# Swapping side chains on a nanobody against a bacterial LysR regulator

The target, from a bacterial LysR family transcriptional regulator: MELRHLKYFVTVAEELSFSRAAVRLDISQPTLSRQIKNLEDELNVVLFLRQSDGLILTEGGKFFLEQSKRYFTSQSCRRANPQGSLH

The starting binder, a nanobody of 125 residues: DVQLVESGGGSVQAGGSLRLSCAASGKTSIVLIMGWFRQAPGKEREGVAAGVVGESLTYYADSVKGRFTVSLDNAENTVYLQMNSLKPEDTALYYCAAARRTLRGILDPEDYDYWGQGTQVTVSS

Folding the sequences together gives this model.
Amino acid sequence: MELRHLKYFVTVAEELSFSRAAVRLDISQPTLSRQIKNLEDELNVVLFLRQSDGLILTEGGKFFLEQSKRYFTSQSCRRANPQGSLH
Amino acid sequence: DVQLVESGGGSVQAGGSLRLSCAASGKTSIVLIMGWFRQAPGKEREGVAAGVVGESLTYYADSVKGRFTVSLDNAENTVYLQMNSLKPEDTALYYCAAARRTLRGILDPEDYDYWGQGTQVTVSS
């Protein structure tokens, strides 16, 4: 599982739209859709559902969103202070 | 492959109740979504109720909300449909179906890869 797949997932989850998320990420919608499908297959879970009203997160999707956000917060803290840890 | 076997259909008077069951067997680990569909004579197959394996949220057609309850037993690979307050317009052949993901909608029959043979529900007035 790669960091870019987590970024793609978080962006779709925030937009609840593959087309809006693709614009925000500056990639094609088919590419984004394929990457999310590959992530769902790797995890063997359904992260998103389509309904007549649009796209929603599953319970598994909400849980994975929480884990993904915690990972990015941890990564941002490490990157923000790489030299500050060593003297 | 995945095999689906429905049971529990029958005839009841309007206002009555029935409980349908669907047992899944075979390669069930690839099944992440299960649902119930129905087809009345001369009509297209329509989604009734569905759920995601391992989740508590369930989804219903507007025509059955408050009367029907879908539930999934992950340990036995079985999905149930409790049908209460039945009406003559609920008369149909009821199908169990299974899928890995949705591309169109969770109650859209074109998203489902595996189908049972159906069980008849007849509601007389």

Residues are numbered sequentially along each chain, so nanobody positions do not follow an antibody numbering scheme.

The site has a helical part and a strand part. On the helical side, the target presents F18, S33 and I36 alongside the charged K37, E40 and D41. A loop from N44 to V46 leads into the strand from F48 to Q51. Nearby, I56 and T58 lead to another helix at E59 and G60.

The nanobody starts with all three binding loops engaged. CDR1 rests on the target's N44 to V46, CDR2 reaches from L49 to G60, and CDR3 spans the charged helix and the backbone of R50.

Every structure and outcome here is computed rather than measured, with each effect drawn from a comparison of predicted interfaces. Each variant is built on the best design so far and judged against it.

## 1. R104N

For R104N, predicted binding to the target holds about steady. The binder's R104, in CDR3, only grazes the target's R50, and asparagine is just as loosely engaged with R50 and Q51. Elsewhere, the binder's I106 loses its backbone hydrogen bond to R50, with no clear overall cost.

Trading a long, charged side chain for a short, neutral one changes so little that this arginine seems to contribute little. The starting design stays in place.

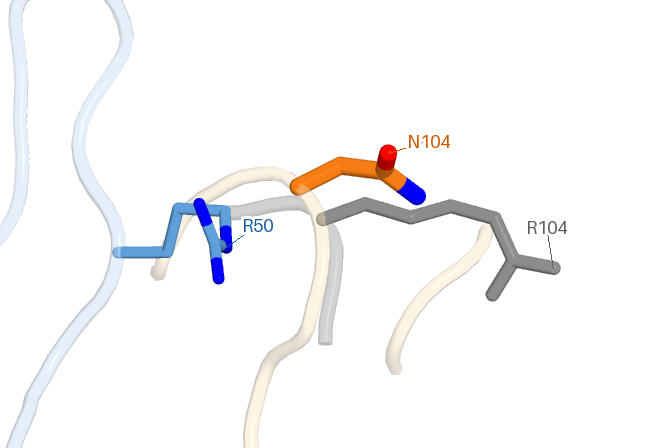
R104N beside the target's R50, with the old side chain in gray, the new one in orange and target residues in blue. These views use one predicted model apiece and draw its polar contacts as dashes; the text counts only contacts that most of the models share.

## 2. G105Y

G105Y is predicted to make the nanobody a far looser binder. The CDR3 glycine makes only glancing contact with the target's R50, yet with tyrosine in its place the complex cannot be modelled with confidence.

Glycine takes up almost no room and allows backbone angles that other residues resist. Either property could matter right beside the binder's I106, which pairs with the target's strand. G105 stays.

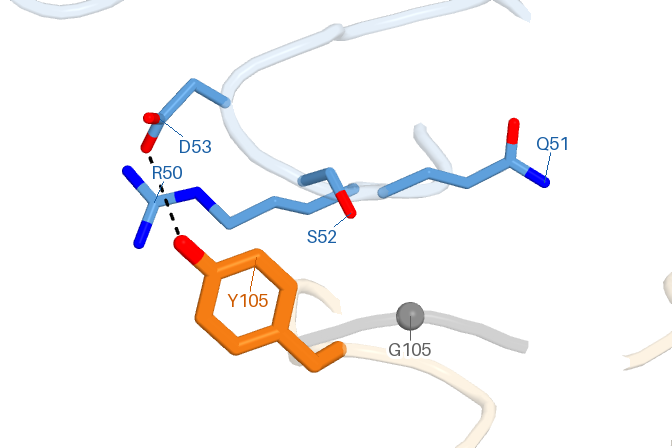
G105Y with the target's R50, Q51, S52 and D53.

## 3. E55I

The binder with E55I comes out as a much weaker predicted hit than the starting design. In CDR2, E55 lies against the target's T58 and E59, hydrogen bonding to T58 and to the backbone of E59 and G60. The isoleucine variant has no reliable placement on the target.

A glutamate next to the target's negative E59 looks like a liability. But the first turn of a helix exposes backbone NH groups, and a carboxylate is well suited to capping them. Isoleucine cannot do that, which probably outweighs any relief from repulsion. The swap is dropped.

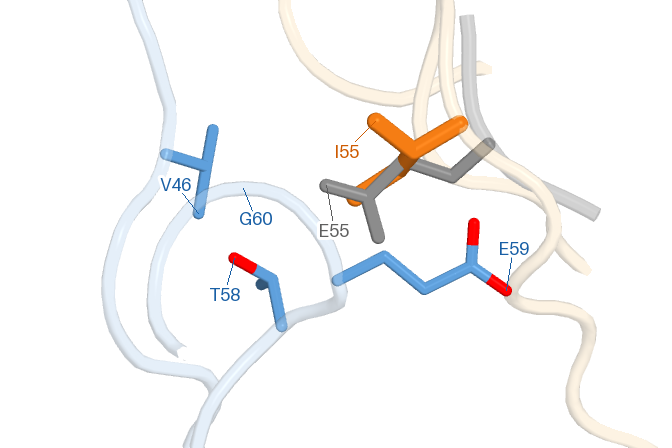
E55I, laid onto the earlier design's pose, with the target's V46, T58, E59 and G60.

## 4. E55L/T102N/L103Y

For E55L/T102N/L103Y, predicted binding is far lower, and no trustworthy pose emerges. Leucine removes the carboxylate that bonds to the target's T58, E59 and G60. In CDR3, asparagine replaces a threonine that skims the target's L49 and R50, while a larger tyrosine replaces L103, whose backbone bonds to R50.

The result fits the idea that position 55 needs a hydrogen bond acceptor, but the blame cannot be divided among three simultaneous swaps. None is kept.

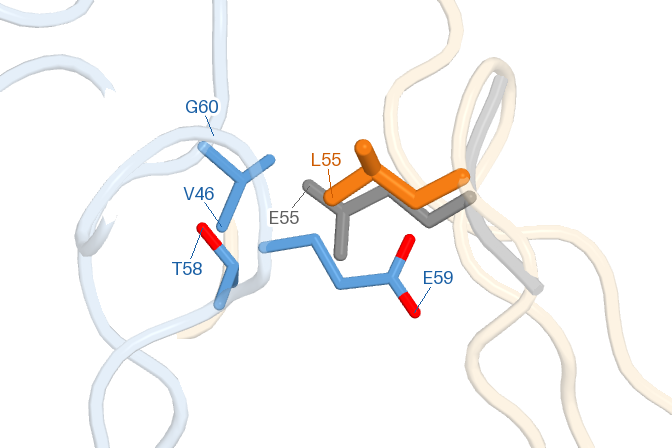
E55L, laid onto the earlier design's pose, with the target's V46, T58, E59 and G60.

## 5. T102Q

T102Q likely loosens binding relative to the best design so far, according to the prediction. The binder's T102 has only a slight brush with the target's L49 and R50, and the glutamine variant's position on the target is uncertain.

So little contact does not explain the loss. One possibility is that a longer side chain is hard to accommodate where CDR3 approaches the strand. The starting design remains the best so far.

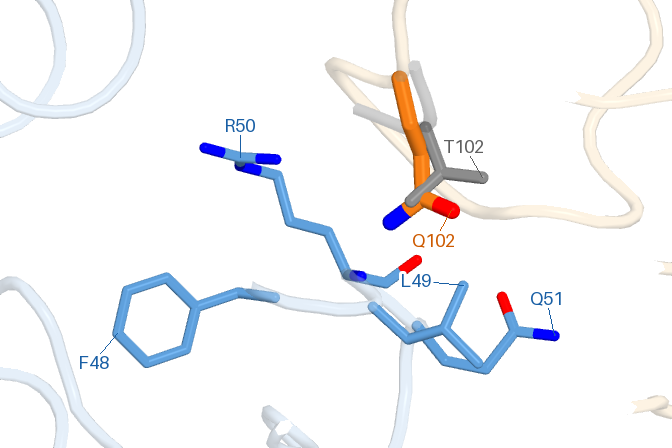
T102Q with the target's F48, L49, R50 and Q51.

## 6. R101K

With R101K, the binder is predicted to be a much weaker hit. R101, in CDR3, forms salt bridges with the target's E40 and D41 while leaning against the similarly positive K37. With lysine, no convincing complex forms in the model.

The swap keeps the charge, so charge alone is evidently not enough. Arginine's flat guanidinium can spread hydrogen bonds across neighboring acids, while lysine's compact tip may do this less well and still be repelled by K37. Lysine is not adopted.

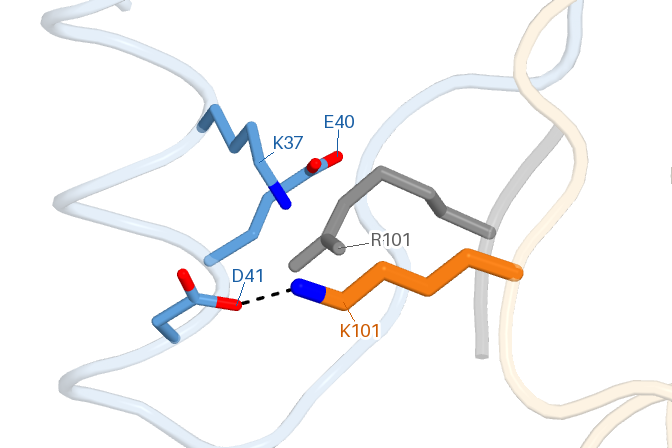
R101K with the target's K37, E40 and D41.

## 7. R101N

For R101N, predicted binding is higher. Asparagine gives up the salt bridges but keeps contact with the target's K37, and it hydrogen bonds to D41 and to both the side chain and backbone of K37. A neutral amide can donate and accept hydrogen bonds, which plausibly suits this patch of mixed charge and avoids the repulsion that arginine and lysine would face.

CDR2 also shifts. The binder's L57 settles against the target's L49, I56 and T58, while V52 leaves L49 and S56 loses a backbone bond to E59. The gain may therefore be partly indirect. R101N is carried forward.

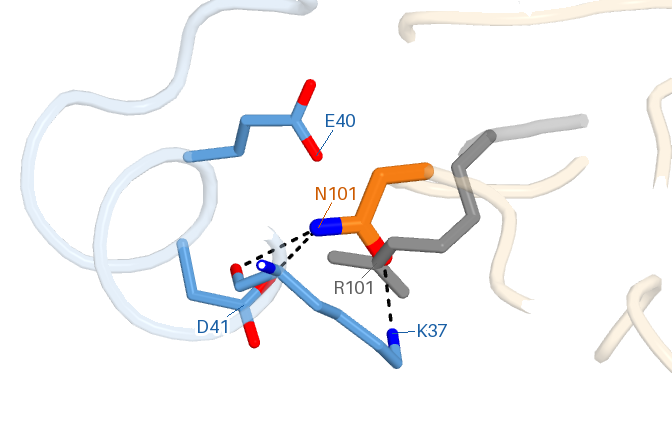
R101N with the target's K37, E40 and D41.

## 8. L57Y

L57Y is expected to make the nanobody a far looser binder than the best design so far. In CDR2, leucine covers the target's L49, I56 and T58. Tyrosine keeps L49 and I56, exchanges T58 for Q51, and adds a hydrogen bond to Q51.

Locally that looks reasonable, and these contacts do not explain so large a drop. The binder's V52 regains the target's L49 while I106 loses it, so the ring may disturb how CDR2 and CDR3 share that residue. This variant is set aside.

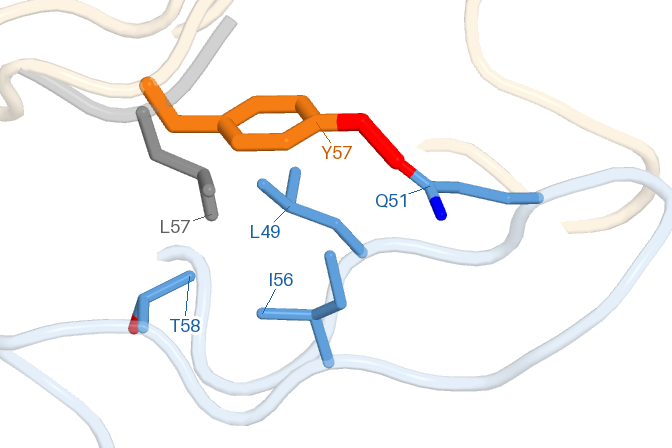
L57Y with the target's L49, Q51, I56 and T58.

## 9. L32K/L57Y/T102G

The binder with L32K/L57Y/T102G is a stronger predicted hit than the best design so far. In CDR1, lysine keeps leucine's contact with the target's N44 and V46, lets go of V45, and hydrogen bonds to the backbone of N44. Y57 again lies over the target's L49 and I56 and bonds to Q51. G102 bonds to R50 through its backbone, as T102 did in the preceding best design.

Farther off, the binder's Y59 gains hydrogen bonds to the target's S52, and V52 returns to L49. The binder's R100 and N101 lose some bonds around the charged helix.

The tyrosine that hurts on its own is now part of an improvement, so its surroundings matter. Glycine may let CDR3 adjust, or lysine may reseat CDR1, but this variant cannot separate the two. All three swaps are carried forward.

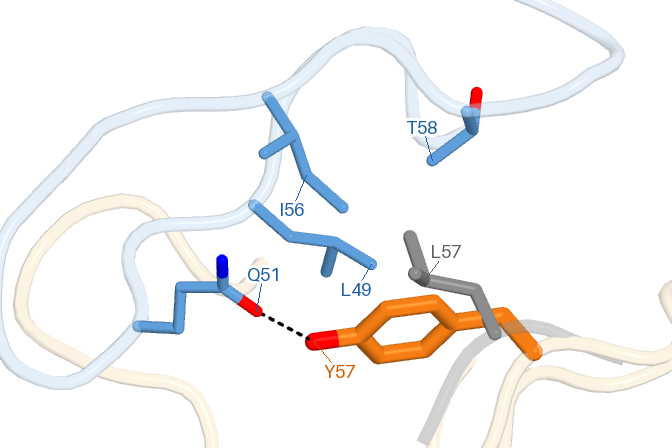
L57Y within the triple swap, with the target's L49, Q51, I56 and T58.

## 10. S29Y

For S29Y, predicted binding is lower. The binder's S29, in CDR1, hydrogen bonds through its backbone to the target's N44. With tyrosine, that bond disappears and only a faint contact remains.

A side chain swap can break a backbone bond by moving the loop, and the bulky ring may do so here without finding a surface of its own. Serine stays.

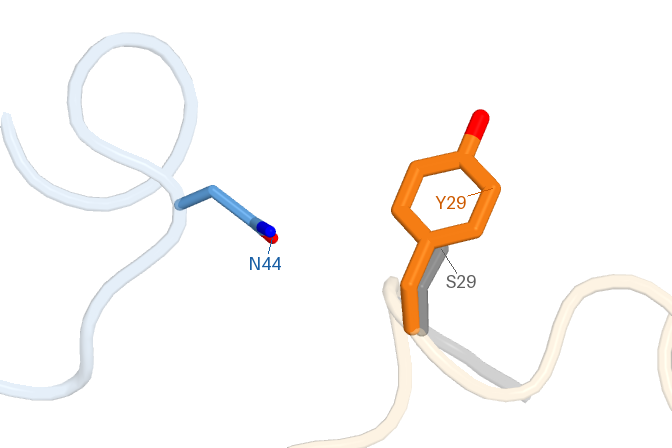
S29Y beside the target's N44.

## 11. L103M

In the prediction, L103M makes the nanobody a much looser binder. In the best design so far, this CDR3 leucine nestles among the target's F18, I36, K37 and F48, while its backbone bonds to R50. The methionine variant cannot be placed with any certainty.

Both side chains are hydrophobic and similar in size, but methionine is unbranched and more flexible. The pocket seems to reward leucine's shape as well as its greasiness. L103 is retained.

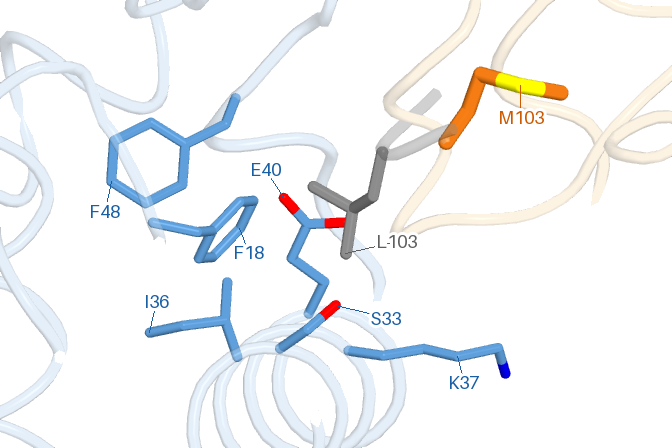
L103M, laid onto the earlier design's pose, with the target's F18, S33, I36, K37, E40 and F48.

## 12. G105R

With G105R, the binder is a far weaker predicted hit. Arginine lies against the target's R50, which glycine hardly reaches, but this brings positive side chains together. The binder's S29 and K32 also lose their hold on the target's N44 as it was, and new contacts from K32, V52 and E55 do not compensate.

Repulsion may contribute, but neutral tyrosine also fares badly here. The likelier shared cause is that CDR3 needs glycine's small size or flexibility at this position. The swap is dropped.

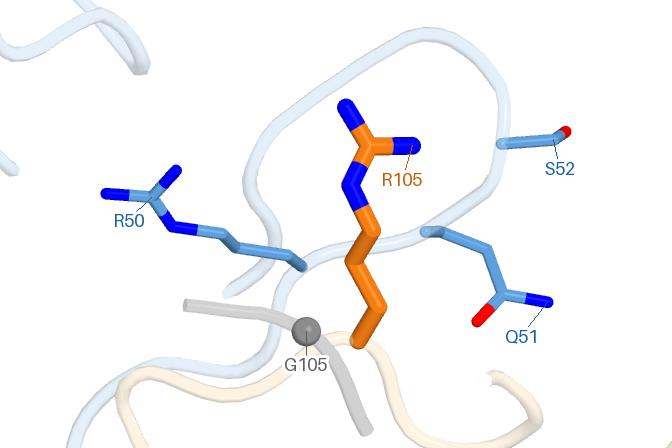
G105R with the target's R50, Q51 and S52.

## 13. Y57L

For Y57L, predicted binding is lower. Restoring leucine in CDR2 exchanges contact with the target's L49 and I56, and the hydrogen bond to Q51, for contact with T58 alone. The binder's Y59 picks up L49 but loses its bonds to the target's S52.

This reversal isolates position 57. With K32 and G102 present, tyrosine is favored, whereas without them leucine is. A side chain's value can depend on the rest of the binder. Y57 stays.

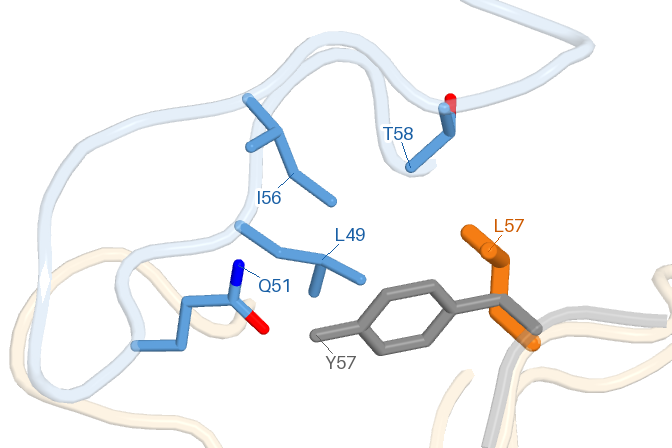
Y57L with the target's L49, Q51, I56 and T58.

## 14. I30H/N101K/I106Y

I30H/N101K/I106Y is predicted to loosen binding sharply, and the model settles on no dependable pose. I30, in CDR1, is only marginally in contact with the target's N44, but the CDR3 positions have more to lose. N101 hydrogen bonds to the target's E40 and D41 by this stage, and I106 rests on L49 while pairing with the backbone of R50.

Lysine at 101 is a suspect, given variant 6, and tyrosine at 106 could crowd the strand. Neither is isolated here, and all three swaps are discarded.

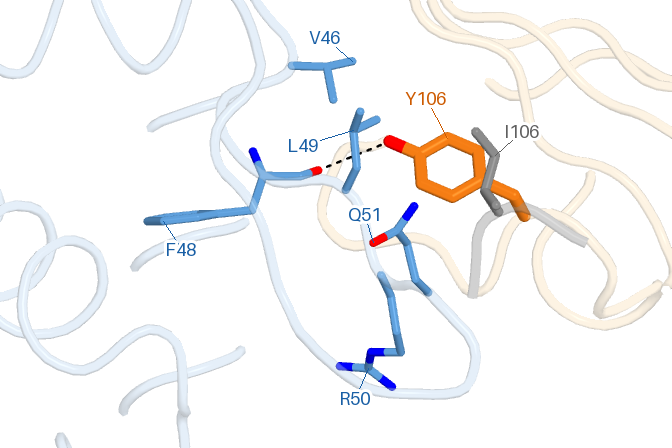
I106Y with the target's V46, F48, L49, R50 and Q51.

## 15. S56K/G102T/L103G

The binder with S56K/G102T/L103G is a much weaker predicted hit, and its pose is unreliable. In CDR2, lysine replaces a serine that hydrogen bonds to the target's E59. In CDR3, threonine returns to a position that pairs with the target's R50, and glycine removes the side chain seated among F18, I36, K37 and F48.

Emptying that pocket is a plausible cause, although the other swaps may contribute. The best design so far is unchanged.

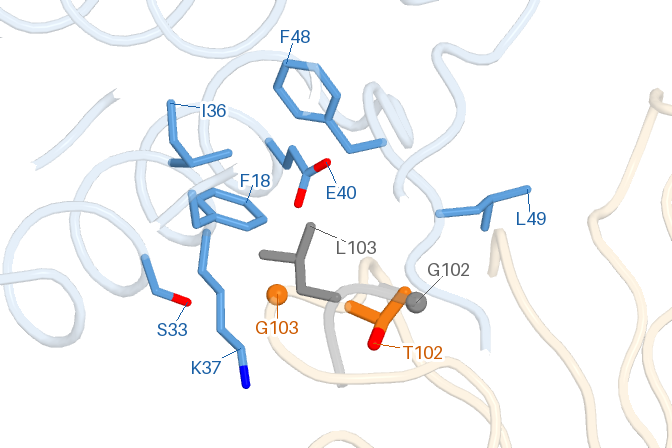
L103G and G102T with the target's F18, S33, I36, K37, E40, F48 and L49.

## 16. V52L

For V52L, predicted binding is higher. Valine at this CDR2 position touches the target's L49, while the longer leucine reaches V46 and T58 instead.

The binder's Y57 and I106 already cover L49, so leucine may be more useful extending hydrophobic contact across the neighboring surface. V52L is kept.

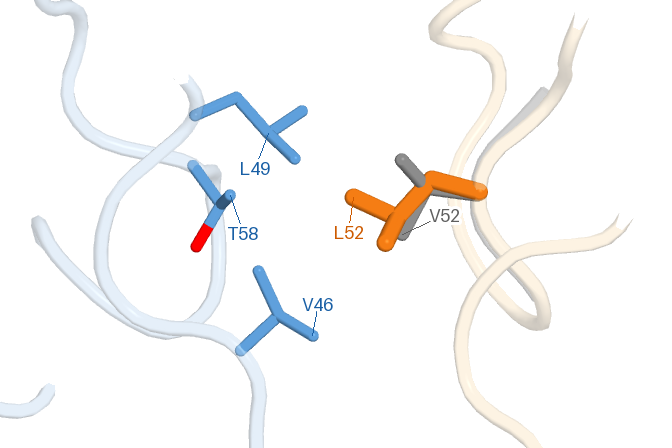
V52L with the target's V46, L49 and T58.

## The resulting design

The best design overall carries L32K/V52L/L57Y/R101N/T102G. It is predicted to bind far better than the starting nanobody, and its interface is modelled with confidence.

Its sequence: DVQLVESGGGSVQAGGSLRLSCAASGKTSIVKIMGWFRQAPGKEREGVAAGLVGESYTYYADSVKGRFTVSLDNAENTVYLQMNSLKPEDTALYYCAAARNGLRGILDPEDYDYWGQGTQVTVSS

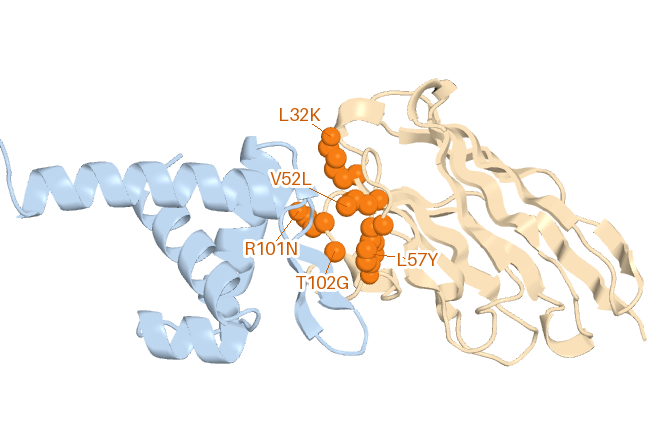
The final complex, with the target in pale blue, the binder in pale orange and side chains that differ from the start as orange spheres.

## What this target wants from a binder

The predictions favor a CDR3 that pairs with the backbone of the target's R50, through binder positions 102, 103 and 106. Leucine at 103 fills the pocket formed by the target's F18, I36, K37 and F48, and glycine is preferred at 105. At the charged helix, they favor neutral asparagine at 101, with the binder's R100 supplying a salt bridge to D41.

The target's V46, L49 and I56 call for hydrophobic cover, provided by the binder's I33, L52, Y57 and I106. Tyrosine at 57 is favored only in the design that also carries K32 and G102. Polar contacts surround this core: the binder's S29 and K32 bond to N44, Y57 to Q51, and Y59 to S52. Glutamate at 55 caps the helix at E59 and G60 despite the like charge nearby.

The predictions argue against bulky side chains at 29 and 105, glutamine at 102, and a hydrophobic replacement for E55. They also disfavor lysine at 101 and methionine at 103, even though both look like conservative changes from the starting residues.